# A nanobody against a calcineurin-like phosphoesterase

The starting design was a 118-residue nanobody that sat against a calcineurin-like phosphoesterase domain-containing protein from a Chloroflexota bacterium, using all three CDR loops and part of its framework. All structures and binding effects here come from computation, not measurement.

Target: MHKTLVVGDIHGCYAEFQDLLDRAALGAGDRIVAVGDIVDRGPESPRVLEFFRERPNAATIMGNHERKHVRAFRGAIPPAPSQVIARAQIGDIDYPGAVEWMAGLPRALDLPDALIVHGFWEPGVALEDQRDVVLIGTMTGETYIEDNYPRPWWANYDGDKPLIVGHHNYTKTDAPLIYADRVYGIDTGCVYGGALTGLILPDFRIVSVPSRGDHWAALKAQSIRSGLIDPE

Starting design: QVQLQESGGGLVQAGGSLRLSCAASAALFSKSNMGWYRQAPGKERAAAAAAGKGGTTWAADSVKGRFTISRDNAKNTVYLQMNSLKPEDTAVYYCAASSLRRGFTIYWGQGTQVTVSS

Predicted starting complex, target first:
């Protein structure tokens, strides 16, 4: 039986991602699936991006940060500071291809043992009819769920297999959210100095590694000093 | 049924070169990252090189600069050019491709033996 490591929001934390892979001790037939938000804020977005773009045993779904790159590149929104920095890390020659790859990412991944979604879930709606802004976890999608359904949103999940999400650190600790055997929130704030959390399927075994520091604070400060982004 | 067909393995002296080929069905090739894995005697299978469907490539540190992966979209074939071969490159080399259509499925070729003599 092959294993699948589902990884929380990596946000360019390539070193911690390698630490997690080492701890998980995966073999070649095992799979690696990210919950989206593999880029932005961290020191090595290009290396994380290339890992998922190239390897047959690695896949990711679209998170709100990948969607922001697509929308900013296409002129629908201005880029945020984290997108400006990640674009500079990737470089102008490679960036259009990276954006095209991000644009092709699925909104969800329906695995035998779990459903993988970045943001939220609308109860009473089949997977194929879910709104993109809900699954990806945009501000609009989050507002829609909060305005129309009881809180917390994960208590309303009505799918027939466990749901694994990223996007928010719901516990506000280094530990993942675990709601019974129904919903797993595995963003544990790695890029902000928390932890990088994985979930090994089919056993739903938690693995994690500590973050190596508050990467976003350091990268933002460096980028202000270099003049790449404004101080505010 | 998806098929991967490897060829090009064999016996070569240290310092020599080989080119491995992996032909895939058009449907699988167009949708997949493809790669080469190798399994040396007594070792676990490990990734050697990979090529994304968009044309980007990766190679493991142990082979970087010596192995080059490429894709030929017209022939639905991925190649591994192996130069400056060393005895430690001796392994069975497997082509791999993946599909997300029914979960996350990895398809493997049968393997081709590469033997590098000193």
């Amino acid at each position: 039986m092959h294993k699948t490591l589902v990884v929380g929001d990596i946000h360019g934390c390539y070193a911690e991602f390698q630490d997690l892979l080492d701890r998980a001790a995966l073999g070649a037939g095992d799979r690696i699936v990210a919950v989206g938000d593999i880029v932005d804020r961290g020191p090595e977005s290009p290396r994380v991006l290339e890992f998922f773009r190239e390897r047959p045993n690695a896949a990711t779904i679209m998170g709100n940060h990948e969607r922001k790159h697509v929308r900013a590149f296409r002129g629908a929104i201005p880029p945020a500071p984290s997108q400006v920095i990640a674009r500079a890390q990737i470089g102008d020659i490679d960036y259009p291809g990276a954006v095209e790859w991000m644009a092709g990412l699925p909104r969800a991944l329906d695995l035998p043992d779990a459903l993988i979604v970045h943001g939220f879930w609308e109860p009473g709606v089949a997977l194929e009819d879910q709104r993109d802004v809900v699954l990806i976890g945009t501000m609009t999608g989050e507002t829609y769920i909060e305005d129309n359904y009881p809180r917390p949103w994960w208590a309303n999940y009505d799918g027939d297999k466990p749901l694994i999400v990223g996007h928010h650190n719901y516990t506000k600790t280094d530990a993942p959210l675990i709601y019974a055997d129904r919903v797993y929130g595995i963003d544990t704030g790695c890029v902000y100095g928390g932890a990088l959390t994985g979930l090994i399927l089919p056993d739903f075994r938690i693995v994690s590694v500590p973050s190596r520091g508050d990467h976003w604070a350091a990268l933002k400060a460096q980028s202000i000093r270099s003049g790449l982004i404004d101080p505010e | 049924q998806v098929q991967l067909q490897e060829s090009g393995g064999g016996l070569v002296q240290a310092g020599g070169s080989l080119r491995l080929s992996c032909a895939a069905s058009a449907a699988l090739f167009s949708k997949s990252n493809m790669g080469w894995y190798r399994q040396a005697p007594g070792k676990e299978r490990a990734a050697a090189a990979a090529a994304g469907k968009g044309g980007t490539t990766w190679a493991a540190d142990s082979v970087k600069g010596r192995f080059t992966i490429s894709r030929d979209n017209a022939k639905n074939t991925v190649y591994l050019q192996m130069n400056s071969l060393k005895p430690e490159d001796t392994a069975v080399y497997y082509c791999a491709a993946s599909s997300l259509r029914r979960g996350f499925t990895i398809y493997w070729g049968q393997g081709t033996q590469v033997t590098v003599s000193s």

Numbering runs sequentially along each chain, not by an antibody scheme. Binder Asn33 in CDR1 hydrogen-bonded to the target backbone at Phe52, Arg53 and Arg55, where a helix ends. CDR2 lay beside target Glu54 and Arg55, while CDR3 covered target Pro56 and the neighboring strands. Framework residues Tyr37, Arg45 and Trp108 rested on target Ala28.

## G52Q

Gly52 in CDR2 only grazed target Arg53 and Glu54. The predicted outcome of G52Q was a large loss of affinity. The candidate had no reliable pose, perhaps because glutamine needed more room than the helix end allowed.

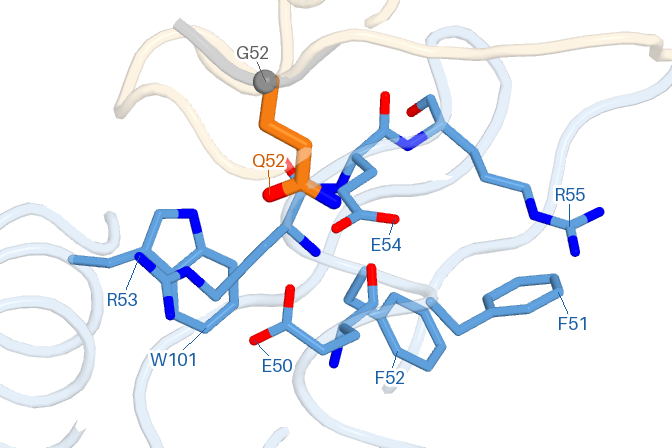
G52Q near target Arg53 and Glu54, with the old side chain gray, the new one orange and target residues blue. In every panel, a dashed line is a polar contact in that particular model; some don't hold up in repeat predictions, and the text doesn't count them.

## T56L + T57R + L100F + F104Y

In CDR2, Thr56 and Thr57 met target Glu54. In CDR3, Leu100 touched target Ala59 and Leu109, while Phe104 lay across target Arg31, Val33 and Asn57 to Ala59. This variant was predicted to be far less able to bind. No convincing complex emerged. All four side chains grew, so crowding was plausible, but none could be singled out.

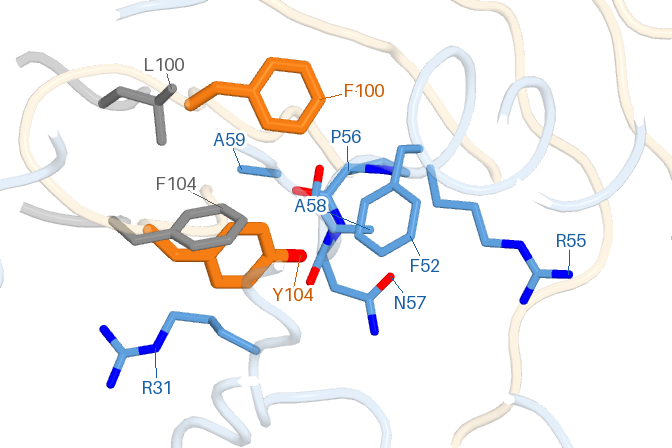
F104Y and L100F near target Arg31, Asn57 and Ala59.

## A50P + S98G + L100D + I106L

Ala50 in CDR2 touched target Glu54. In CDR3, Ser98 hydrogen-bonded to the backbone of target Pro56, Leu100 met target Ala59 and Leu109, and Ile106 met target Arg31 and Asn57. Against the starting design, the candidate was predicted to be a much better binder, and it became the working design.

Leu106 now rested on target Gly29, Pro56 and Asn57, Asp100 reached target Pro106, and binder Lys53 gained a backbone hydrogen bond to target Glu50. Pro50, Gly98 and Thr56 contributed little contact. Leucine, branching farther from the backbone than isoleucine, may have fitted better, though its effect was not isolated.

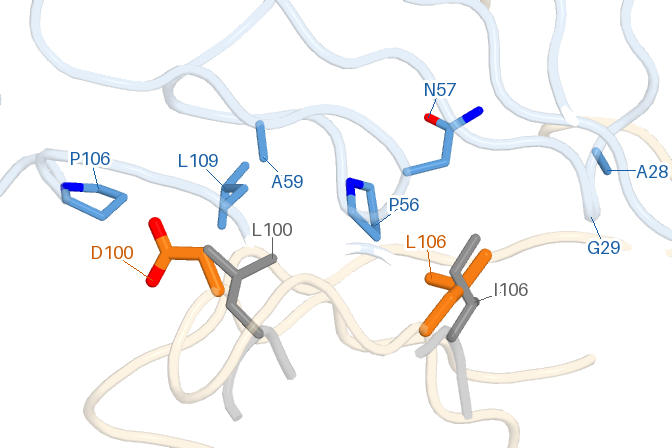
I106L and L100D near target Gly29, Pro56, Asn57 and Pro106.

## P50A + T57G + G98S + R102G

Pro50 and Thr57 in CDR2 and Arg102 in CDR3 had no lasting target contact, and Gly98 just brushed target Pro56. The computed call was better, and all four replacements were carried forward.

Ala50 lay against target Glu54 and Arg55, Ser98 returned to target Pro56, and Gly102 stayed clear. Binder Gly52, Thr56 and Gly57 formed backbone hydrogen bonds to target Glu54, and binder Gly54 formed one to target Arg53. Binder Lys53, Ala96 and Asp100 lost contacts. Glycine's flexibility may have let CDR2 settle around the helix end, but the credit belonged to the set.

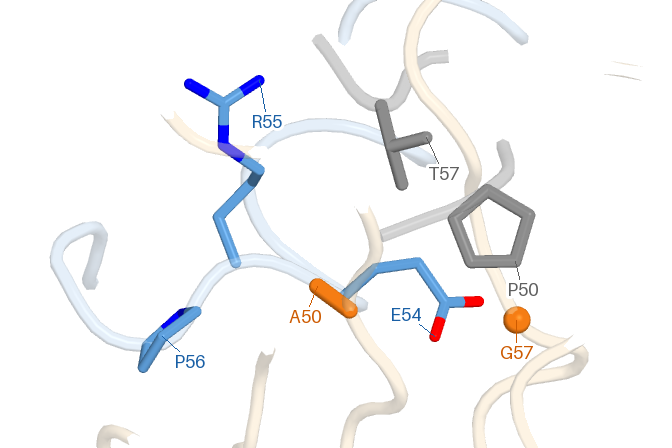
T57G and P50A beside target Glu54, Arg55 and Pro56.

## A51F

Ala51 in CDR2 made only glancing contact with target Glu54. The predicted outcome was a steep drop in affinity, with no dependable pose. A bulky ring here may have distorted the loop that presented those backbone hydrogen bonds.

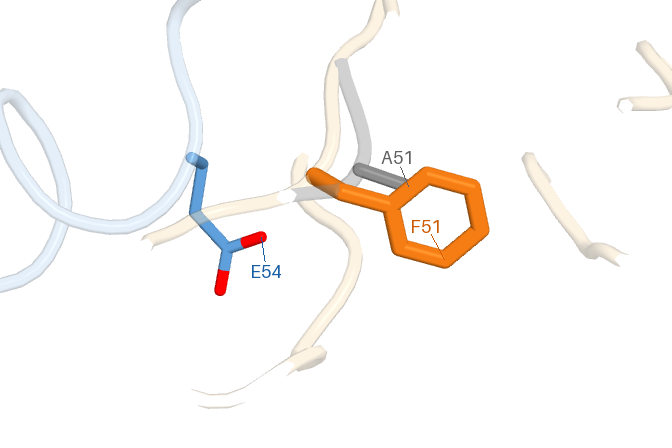
A51F near target Glu54.

## G57T + W58Y + T105G + L106I

Gly57 hydrogen-bonded to target Glu54, and Trp58 covered target Glu50, Glu54 and Arg55. In CDR3, Thr105 skimmed target Arg31, while Leu106 touched target Gly29, Arg31, Pro56 and Asn57. The variant was expected to bind far less well. It found no settled position, and with both loops altered, the cause remained unclear.

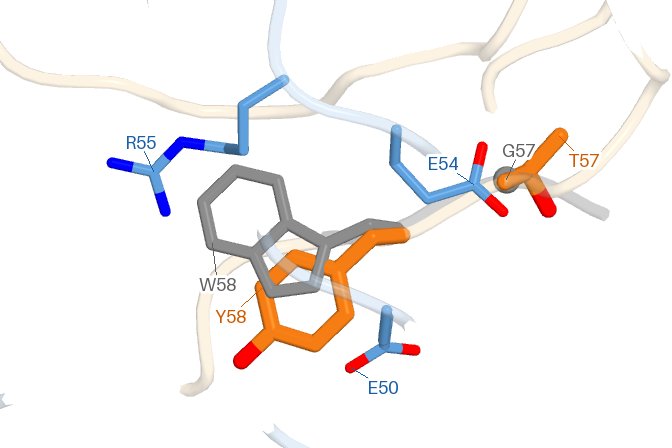
W58Y and G57T beside target Glu50, Glu54 and Arg55.

## G52S + G55A + S98Y + G103R

Gly52 now hydrogen-bonded to the backbone of target Glu54, and Gly55 lightly touched target Arg53 and Glu54. In CDR3, Ser98 sat on target Pro56 and Gly103 grazed target Asp110. Against the working design, the candidate was predicted to be a much poorer binder, and its placement was uncertain. Removing three glycines and adding a ring at position 98 probably demanded too much space.

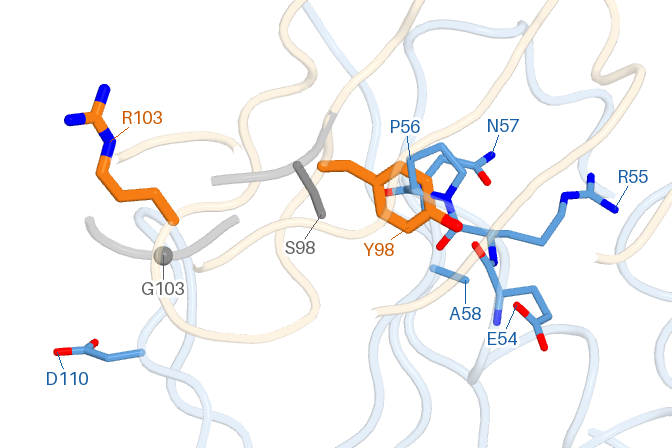
S98Y and G103R near target Pro56, Asn57 and Asp110.

## A51V + T56A + F104V + L106I

Ala51 brushed target Glu54, and Thr56 bonded to it through the backbone. Phe104 covered the target strands around Val33 and Ala59, with Leu106 nearby on target Gly29 and Pro56. The computed call was far worse, without a credible pose. Valine could hardly fill the space of the Phe104 ring, although the other replacements may also have mattered.

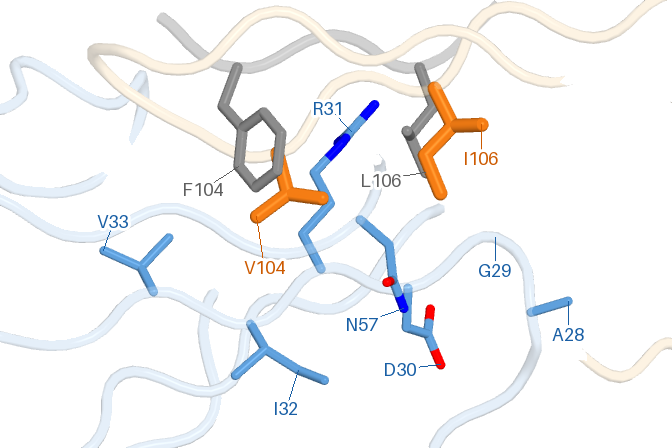
F104V and L106I near target Gly29, Arg31, Val33 and Asn57.

## G52N

Gly52 held its backbone against target Glu54 through hydrogen bonding. The predicted outcome of G52N was a large loss of affinity, and no trustworthy complex formed. Together with the glutamine and serine candidates, this suggested that the position needed glycine's small size or backbone freedom.

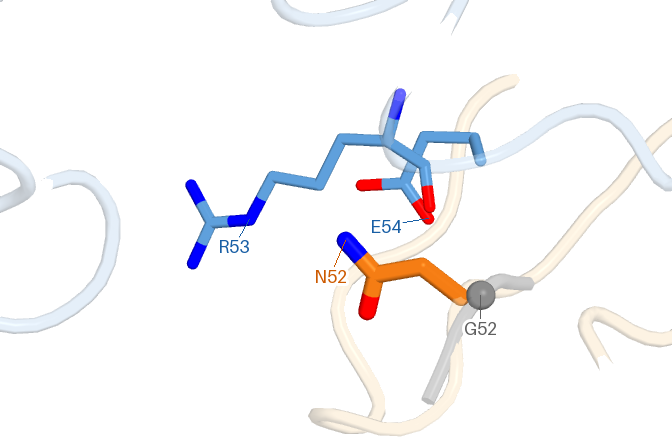
G52N beside target Arg53 and Glu54.

## A50Y + A96F + A97M + L106W

Ala50 lay against target Glu54 and Arg55. In CDR3, Ala96 and Ala97 skimmed target Pro56, which Leu106 also touched. This variant was thought to be far less able to bind. Its pose was unresolved, and four larger side chains had probably overfilled a close interface.

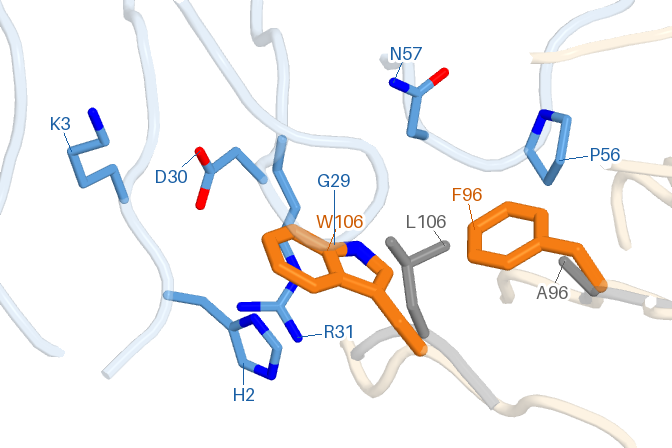
L106W and A96F near target Gly29, Arg31, Pro56 and Asn57.

## K53W

Lys53 in CDR2 made slight contact with target Trp101. Against the working design, K53W was predicted to give a better binder, and it was kept. Trp53 likewise only brushed target Trp101, while binder Ala96 regained contact with target Pro56. These small shifts did not clearly explain the gain.

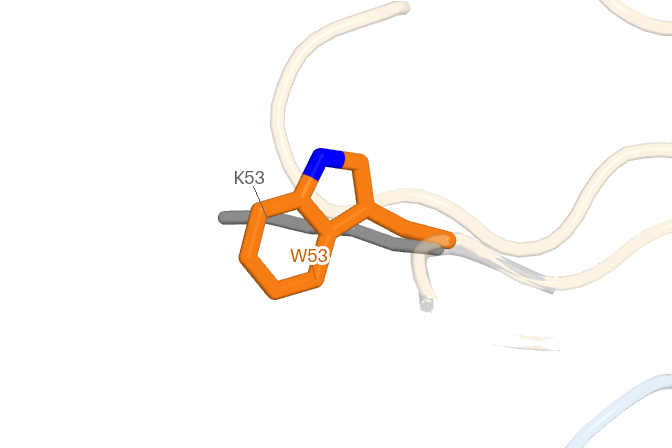
K53W, with no target residue close enough to be drawn.

## D100L

Asp100 in CDR3 no longer had a persistent target contact. The computed call for D100L was better, and it joined the working design. Leu100 nestled against target Ala59, Pro106 and Leu109, although binder Asn33 lost contact with target Pro56. This nonpolar patch likely suited leucine better than a charged carboxylate, so the earlier gain that included L100D may have come despite it.

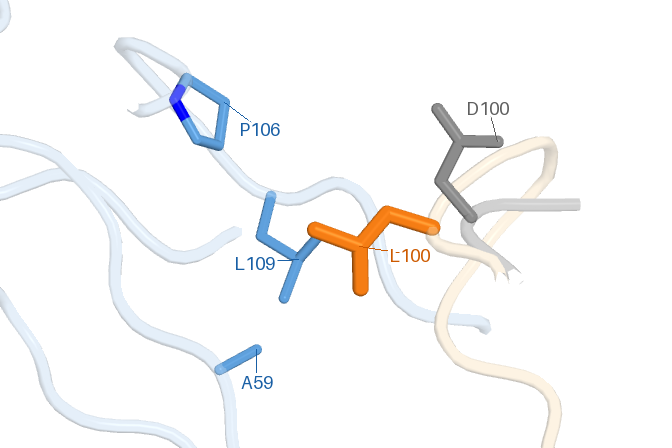
D100L beside target Ala59, Pro106 and Leu109.

## W53P + G57T + W58Y + L106I

Trp53 now rested on target Trp101. Gly57 bonded to target Glu54, Trp58 covered target Glu50, Glu54 and Arg55, and Leu106 met target Gly29, Pro56 and Asn57. The predicted outcome was a large loss of affinity.

Thr57 kept its bond, and Tyr58 hydrogen-bonded to target Glu54 and Arg55. However, Pro53 left the target, Ile106 touched only target Arg31 and Asn57, and binder Gly52, Gly54 and Thr56 lost their backbone bonds. Tyrosine's new bonds apparently could not offset those losses.

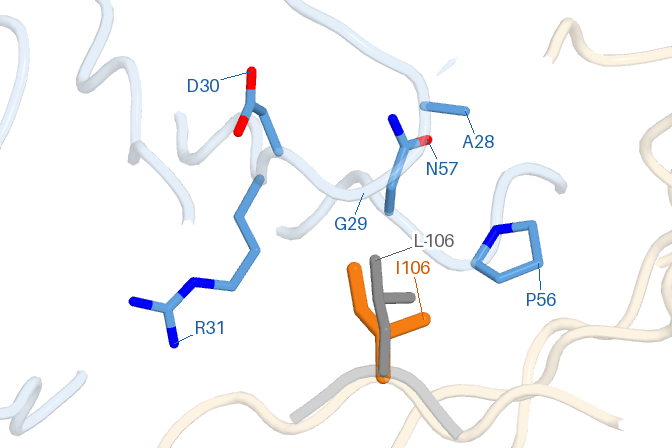
L106I near target Gly29, Arg31, Pro56 and Asn57.

## K31F + N33Y + G52N + F104W

In CDR1, Lys31 grazed target Gly104, and Asn33 bonded to the backbone of target Phe52 and Arg55. Gly52 bonded to target Glu54, and Phe104 covered the target strands. The variant was predicted to bind much less well and had no secure pose. G52N had already been damaging alone in the predictions, so little could be inferred about the other three.

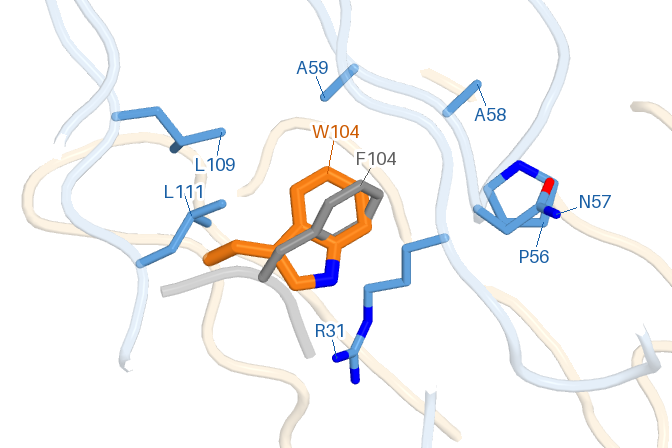
F104W near target Arg31, Ala59, Leu109 and Leu111.

## What this target wants from a binder

The best design was the one completed by D100L. It differed from the start by K53W + T57G + R102G + I106L and was predicted to bind far better, with a confidently modelled interface.

Final design: QVQLQESGGGLVQAGGSLRLSCAASAALFSKSNMGWYRQAPGKERAAAAAAGWGGTGWAADSVKGRFTISRDNAKNTVYLQMNSLKPEDTAVYYCAASSLRGGFTLYWGQGTQVTVSS

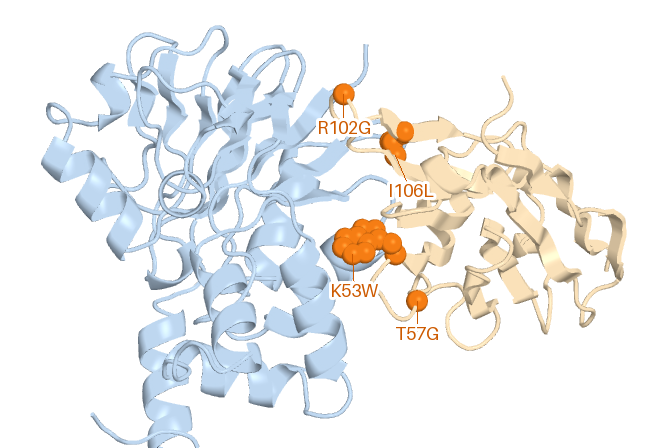
The final complex, with the target pale blue, the binder pale orange and side chains that differ from the start as orange spheres.

The predictions favored a glycine-rich CDR2 whose backbone hydrogen-bonded to target Arg53 and Glu54, with glycine at binder position 52 and alanine at 51. Binder Trp58 lay alongside, Trp53 reached target Trp101, and Asn33 supplied polar bonds to the helix end.

In CDR3, they favored small Ala96 and Ser98 over target Pro56, flanked by nonpolar side chains: Leu100 on target Ala59, Pro106 and Leu109, Phe104 across the strands, and Leu106 beside target Gly29. Support for Leu100 was direct, whereas the other CDR3 positions were only varied in groups or left alone.

The predictions argued against any added side chain at binder position 52, bulk at 51 and aspartate at 100. More tentatively, they discouraged isoleucine at 106 and large residues crowded around target Pro56.